Side-chain swaps in a minibinder against the YhcG PDDEXK nuclease domain-containing protein

The site on the YhcG PDDEXK nuclease domain-containing protein posed a mixed chemical problem. Its exposed strands offered backbone groups in need of hydrogen-bond partners, while leucines and aromatic rings lay among charged side chains. A binder had to cover the nonpolar surface without stranding polar groups away from water. The starting design, a 64-residue minibinder, met it with a long helix and two strands.

Target sequence: MSESHLESQLLKRLEAFLLELGHGFCFEARQKRILIGDEHFFVDLVFYHRILKCHVLVEMKLDGFSHENIGQLNTYVSWYRENMMTEGDNPPVGILLCTHKNQALVEYALAGMDNNLFVSRYLLKLPGKDEMQAFIEEQIRSGV

Starting binder sequence: MPKWKDPELLERFAERLGRLLVIFLAEVFRENGIEDPDLVIKAGKNPSDDSPQIYVYPTSKKDQ

All structures and all effects of sequence changes were computed, not measured. Each variant was built on, and compared with, the best design so far, called the parent.

1. The F24H variant was predicted to bind more weakly than the parent and was dropped. On the binder's helix, F24 had nestled among target R13, L14, F17 and M60, whereas histidine kept only F17. Binder L21 also lost target L97. The smaller, more polar ring probably suited this largely nonpolar pocket poorly.

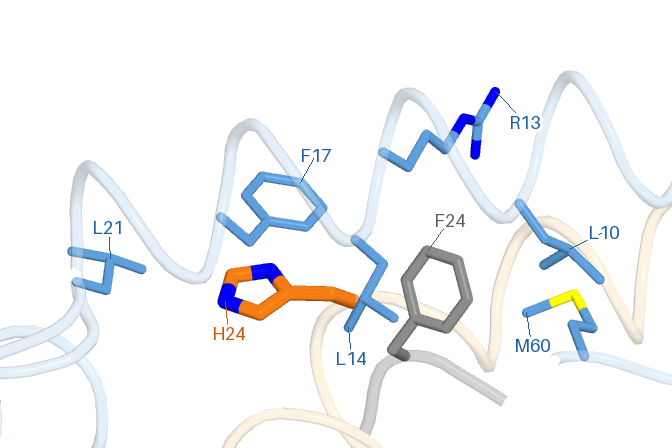
F24H is shown with the old side chain in gray, the new one in orange, and target residues including R13, L14, F17 and M60 in blue. Here and below, any dashes link polar atoms that lie close in one sampled model; the discussion ignores those that don't recur across predictions.

2. P2M/K45E made no appreciable difference to modelled binding, and the parent stayed. In the binder's opening loop, M2 retained target M85, added P91 and formed a backbone hydrogen bond to R81. On the first strand, E45 traded a backbone hydrogen bond with target D114 for a salt bridge with R121. The binder also shifted on the target, making either swap hard to judge.

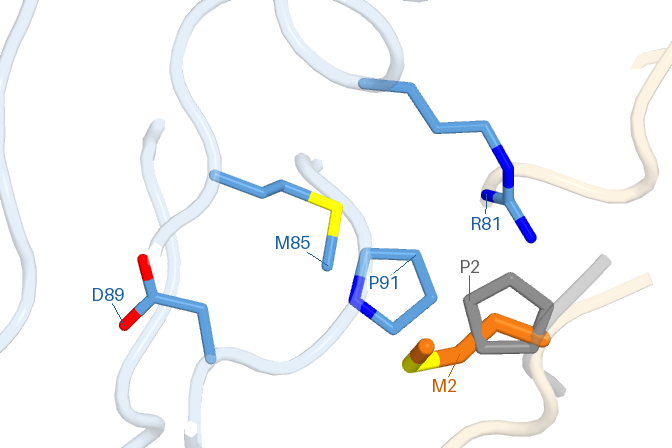
P2M is shown beside target R81, M85, D89 and P91.

3. The I41T/N46Q variant lost a great deal of predicted affinity and was discarded. In the parent's first strand, I41 had paired with the backbone of target S120 and rested against Y122, while binder N46 had hydrogen-bonded to target N74. The variant could not be placed reliably on the target. A polar threonine may have unsettled the strand, but the two swaps were not separated.

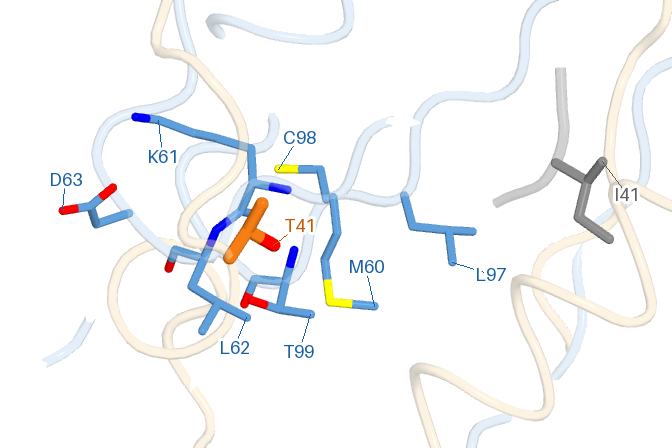
I41T is shown with the variant laid onto the parent's pose, near target M60, K61, L97 and C98.

4. For the F29W variant, the computed strength of binding persisted, and the swap was not kept. F29 on the binder's helix had leaned on target T99, which tryptophan only grazed. Contacts appeared elsewhere, including a backbone hydrogen bond between binder L39 and target L124, but the larger ring brought no net benefit.

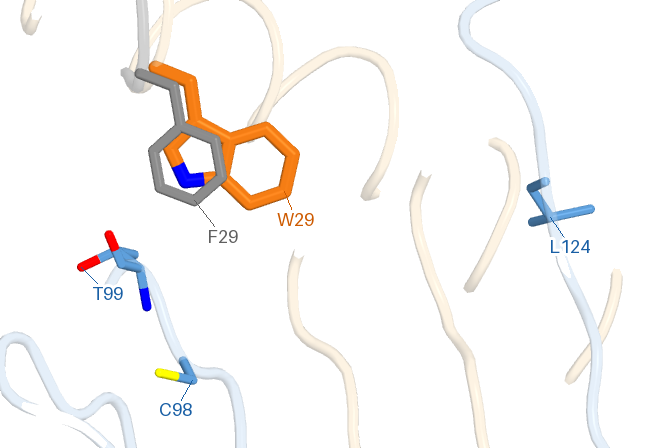
F29W is shown beside target C98, T99 and L124.

5. L9N was predicted to make the binder neither tighter nor looser, so the parent stood. Near the start of the binder's helix, L9 had lain against target L52, and asparagine hardly reached it. That leucine pairing seemed to contribute little.

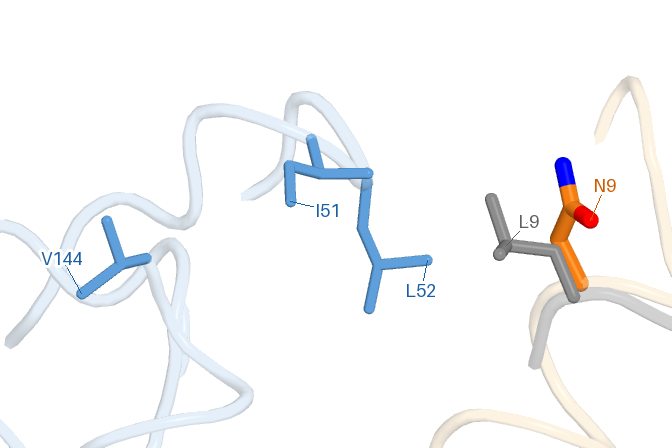
L9N is shown beside target I51, L52 and V144.

6. The V22I variant and the parent were expected to bind about equally, and valine was retained. The longer side chain moved this helix position's contact from target Y122 to P127, apparently an even exchange of nonpolar surfaces.

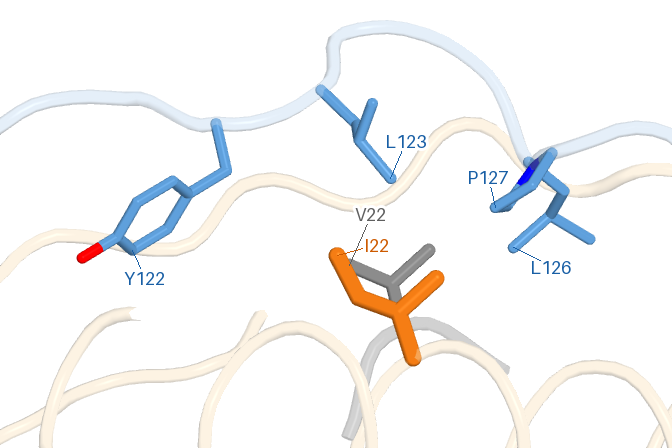
V22I is shown beside target Y122, L123, L126 and P127.

7. I41V made the binder engage the target far better in the prediction, and this variant became the parent. On the first strand, I41 had contacted target Y122 and paired with the backbone of S120, whereas valine only brushed Y122 and L124. These contacts did not explain the gain. One possibility was that valine, smaller yet still nonpolar unlike the threonine tried earlier, let the strand settle more comfortably.

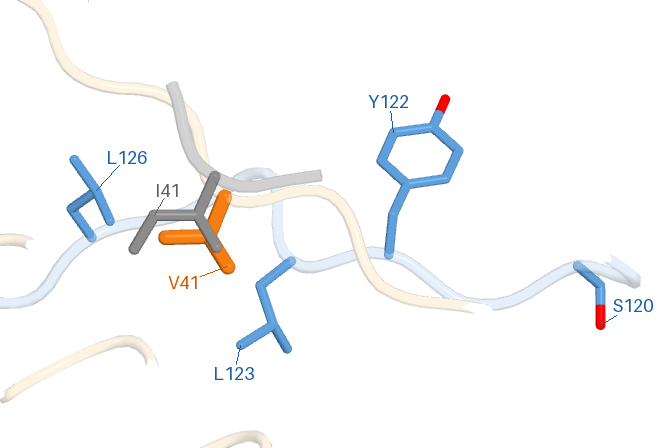
I41V is shown beside target S120, Y122, L123 and L126.

8. The P37I variant gained predicted affinity and was carried forward. In the parent, P37 at the start of the first strand had no consistent partner, but isoleucine settled against target K101 and L126. Its branched hydrocarbon, well suited to strands, plausibly covered the leucine and the nonpolar stem of the lysine. Binder K42 also gained a salt bridge with target D114.

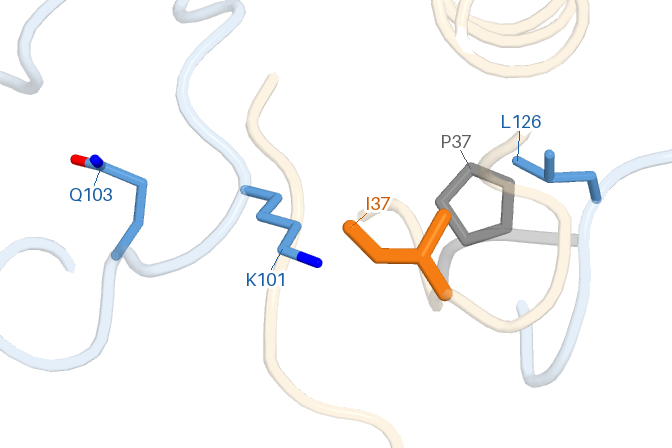
P37I is shown beside target K101, Q103 and L126.

9. For the S51T/P52A variant, the modelled strength of binding grew, and both swaps were kept. On the binder's second strand, S51 had only skimmed target V77 and R81, while threonine pressed against both and against P92. Binder A52 preserved proline's contact with target V93 and its backbone pairing with G94, and added a backbone hydrogen bond with P92. Threonine supplied an extra methyl group and alanine an amide hydrogen that proline lacks, so either or both could have helped.

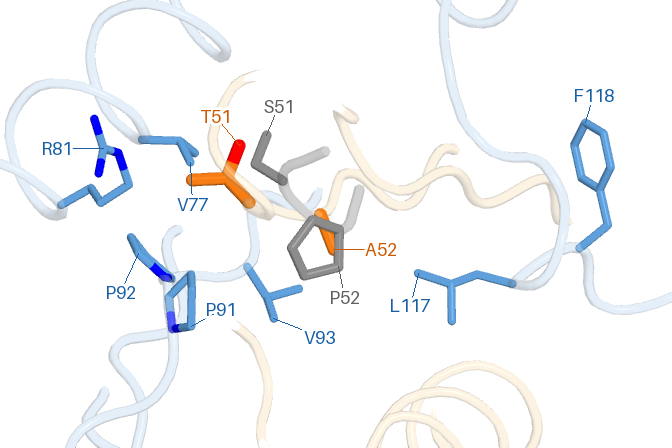
S51T/P52A is shown beside target V77, R81, P92 and V93.

10. E31T left the binder neither tighter nor looser in the prediction and was set aside. E31, late in the binder's helix, had formed a salt bridge with target R13, and threonine found no lasting partner. The ion pair may have been worth little, as is common where water competes for the charges.

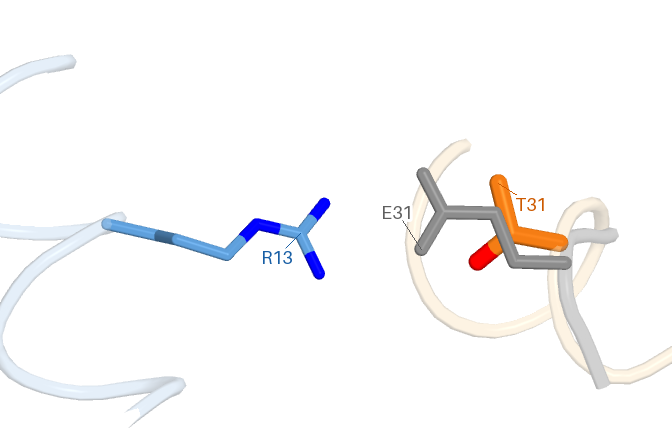
E31T is shown beside target R13.

11. The R30E/E35D variant was computed to bind about as well as the parent, which stayed. R30 on the binder's helix had hydrogen-bonded to the backbone of target P127, while glutamate made only glancing contact with K129 and M132. In the binder's following loop, either acid at position 35 merely brushed target L126. The arginine's hydrogen bond appeared dispensable.

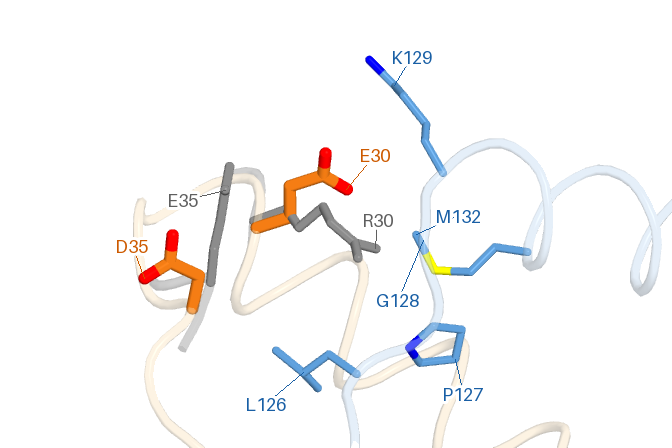
R30E/E35D is shown beside target L126, P127, K129 and M132.

12. K61Q left predicted binding essentially unchanged and was not adopted. Neither lysine nor glutamine, in the binder's tail, held a steady contact with the target in this comparison, which probably explained why removing the charge mattered so little.

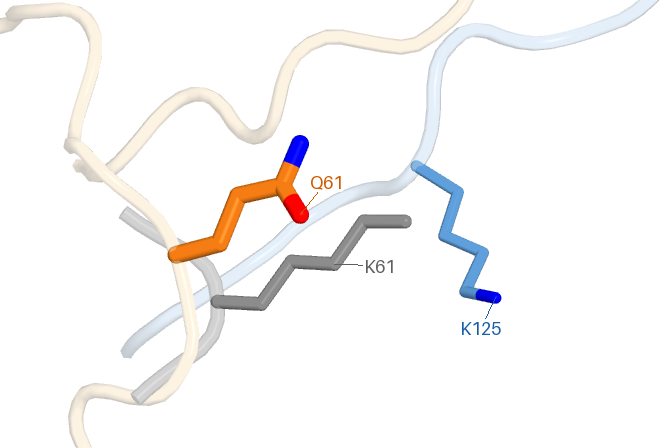
K61Q is shown with target K125.

13. The R19K variant kept its modelled affinity without replacing the parent. R19 on the binder's helix had lain against the rings of target Y122 and F135, and lysine engaged neither. Although arginine's flat end group often suits aromatic neighbors, it seemed to add little here.

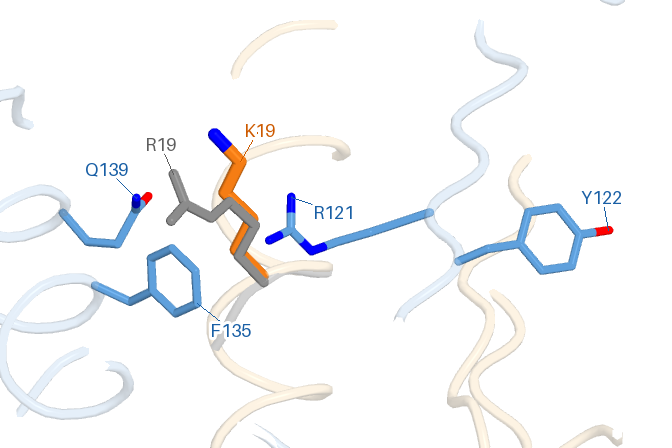
R19K is shown beside target R121, Y122, F135 and Q139.

14. For the E11Q variant, the expected strength of binding held level, and the parent was retained. E11 on the binder's helix had scarcely reached target L117. Glutamine sat against that leucine and hydrogen-bonded to the backbone of target F118. Binder T51 meanwhile lost target P92, so gains and losses may have cancelled.

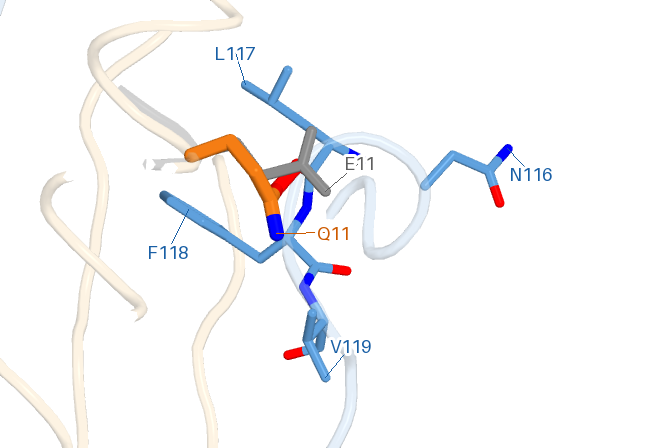
E11Q is shown beside target N116, L117, F118 and V119.

15. L17H/D50F was predicted to make a far looser binder and was rejected. L17 on the binder's helix had fitted against target F25 and I95, while D50 on its second strand had only grazed target P91. No dependable arrangement of the complex emerged for the variant. Placing polar histidine in a hydrophobic patch was a plausible cause, though the bulky phenylalanine could also have been responsible.

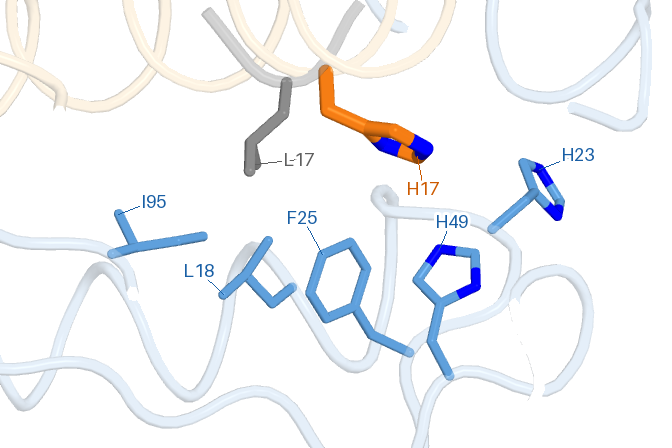
L17H is shown with target L18, H23, F25, H49 and I95.

16. The F13N/N46F variant roughly matched the parent in predicted binding and was not carried forward. On the binder's helix, F13 had contacted target F25, H49 and L52, of which asparagine kept only L52. On the first strand, binder N46 had by then no regular partner, and phenylalanine reached target G112 and M113. Either the new aromatic contact offset the lost one or neither mattered much.

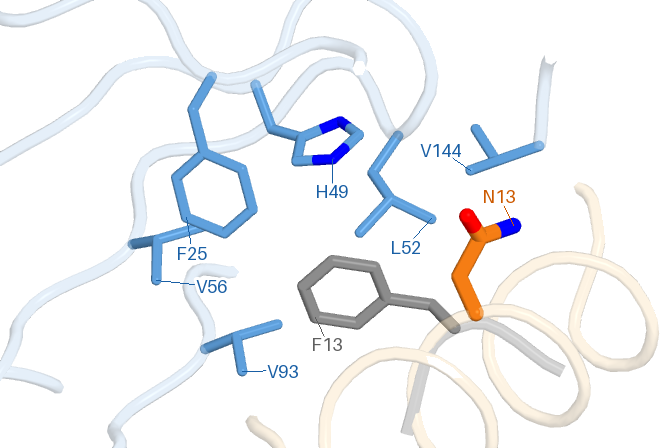
F13N is shown beside target F25, H49, L52 and V93.

17. Q53F/T59V made little difference to computed binding, so the parent stood. On the binder's second strand, Q53 had hydrogen-bonded to target N74 and touched M113. Phenylalanine gave up the bond, kept M113 and added target L117, perhaps a fair trade of polar for nonpolar contact. In the binder's tail, position 59 moved from faint contact with target K101 and Q103 to equally faint contact with E107.

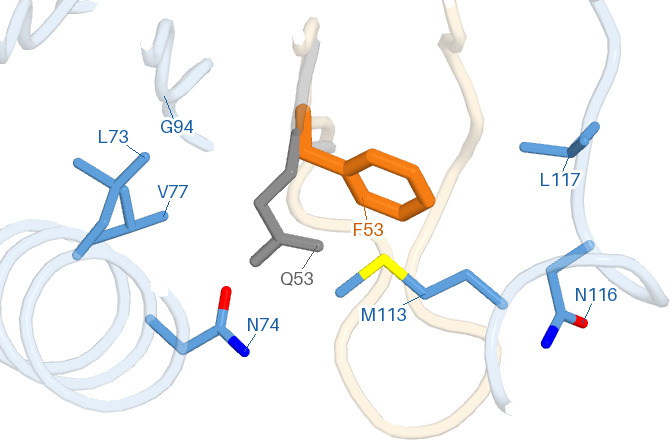
Q53F is shown beside target N74, M113 and L117.

18. The A14L/G44K variant gained modelled affinity and became the parent. A14 on the binder's helix had only just reached target V119, whereas leucine lay against the ring of F118. On the first strand, binder G44 had skirted target L110, M113 and D114, and lysine rested on M113. Both longer side chains probably filled space beside nonpolar target residues, but neither could be credited alone.

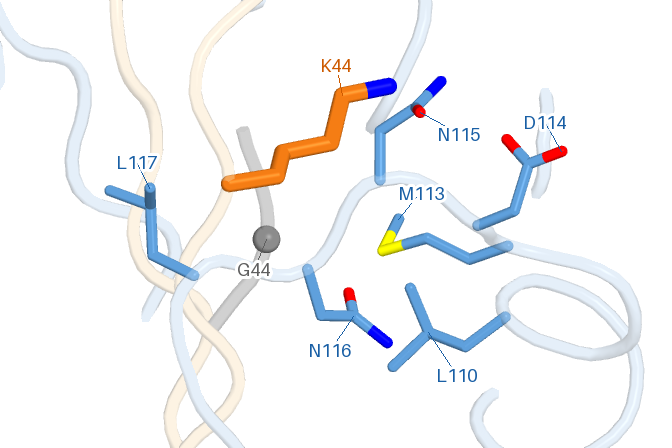
G44K is shown beside target L110, M113, D114 and L117.

19. E27M/F29Y was expected to make the binder neither tighter nor looser and was left out. On the binder's helix, position 27 moved from target M132 and I136 to F17. Binder F29 had lain across target T99, H100 and K101, while tyrosine instead hydrogen-bonded to the backbone of T99. The swaps seemed to rearrange contacts without improving the fit.

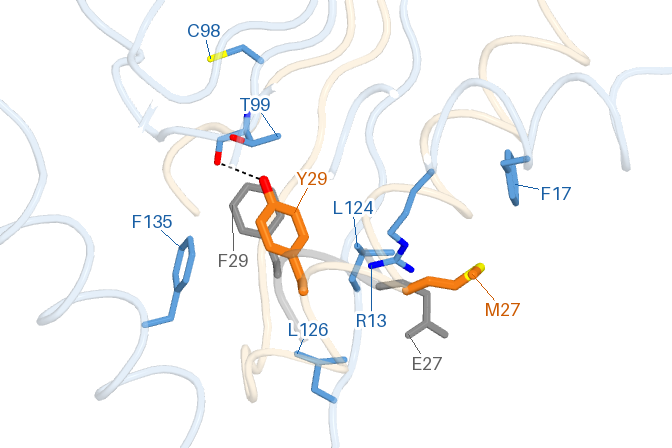
E27M/F29Y is shown beside target R13, F17, T99 and F135.

The best design was variant 18, which carried A14L/P37I/I41V/G44K/S51T/P52A. It was predicted to bind far better than the starting design, and its interface was modelled with confidence.

Final binder sequence: MPKWKDPELLERFLERLGRLLVIFLAEVFRENGIEDIDLVVKAKKNPSDDTAQIYVYPTSKKDQ

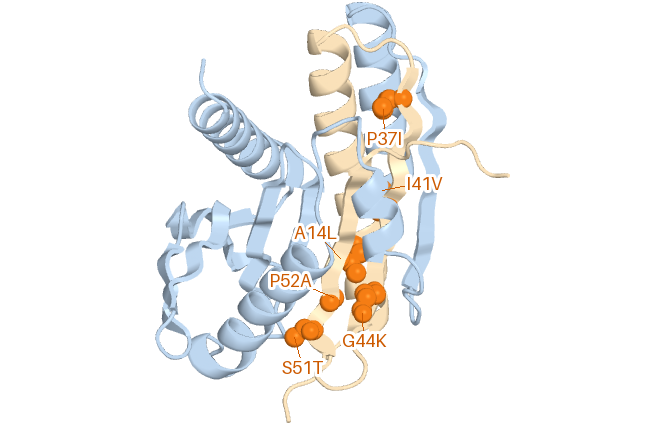
The whole final complex is shown with the target in pale blue, the binder in pale orange, and the side chains that differ from the start as orange spheres.

The predictions favored a binder that paired its strands with the target's backbone and covered the neighboring hydrophobic surface with its helix. In the final model, the first strand ran along target L117 to L124, and the second along target P92 to C98. The clearest preferences were for compact, nonpolar valine at binder position 41, finally seated against target F118 and Y122, and for isoleucine over proline at 37, against target K101, L124 and L126. Threonine at 51 with alanine at 52 was favored as a pair, as was leucine at 14 with lysine at 44. Binder W4, I54, Y55, V56 and Y57 also lined the interface but were never varied.

On the helix, the predictions favored keeping phenylalanine at 24 and, less certainly, leucine at 17. The changes to avoid were F24H and especially the pairs I41T/N46Q and L17H/D50F, each of which put a polar side chain at a hydrophobic contact. Binder positions 9, 11, 19, 22, 29, 31 and 61 tolerated their single swaps. Overall, predicted binding appeared to depend more on well-fitted nonpolar side chains and backbone pairing than on individual surface charges.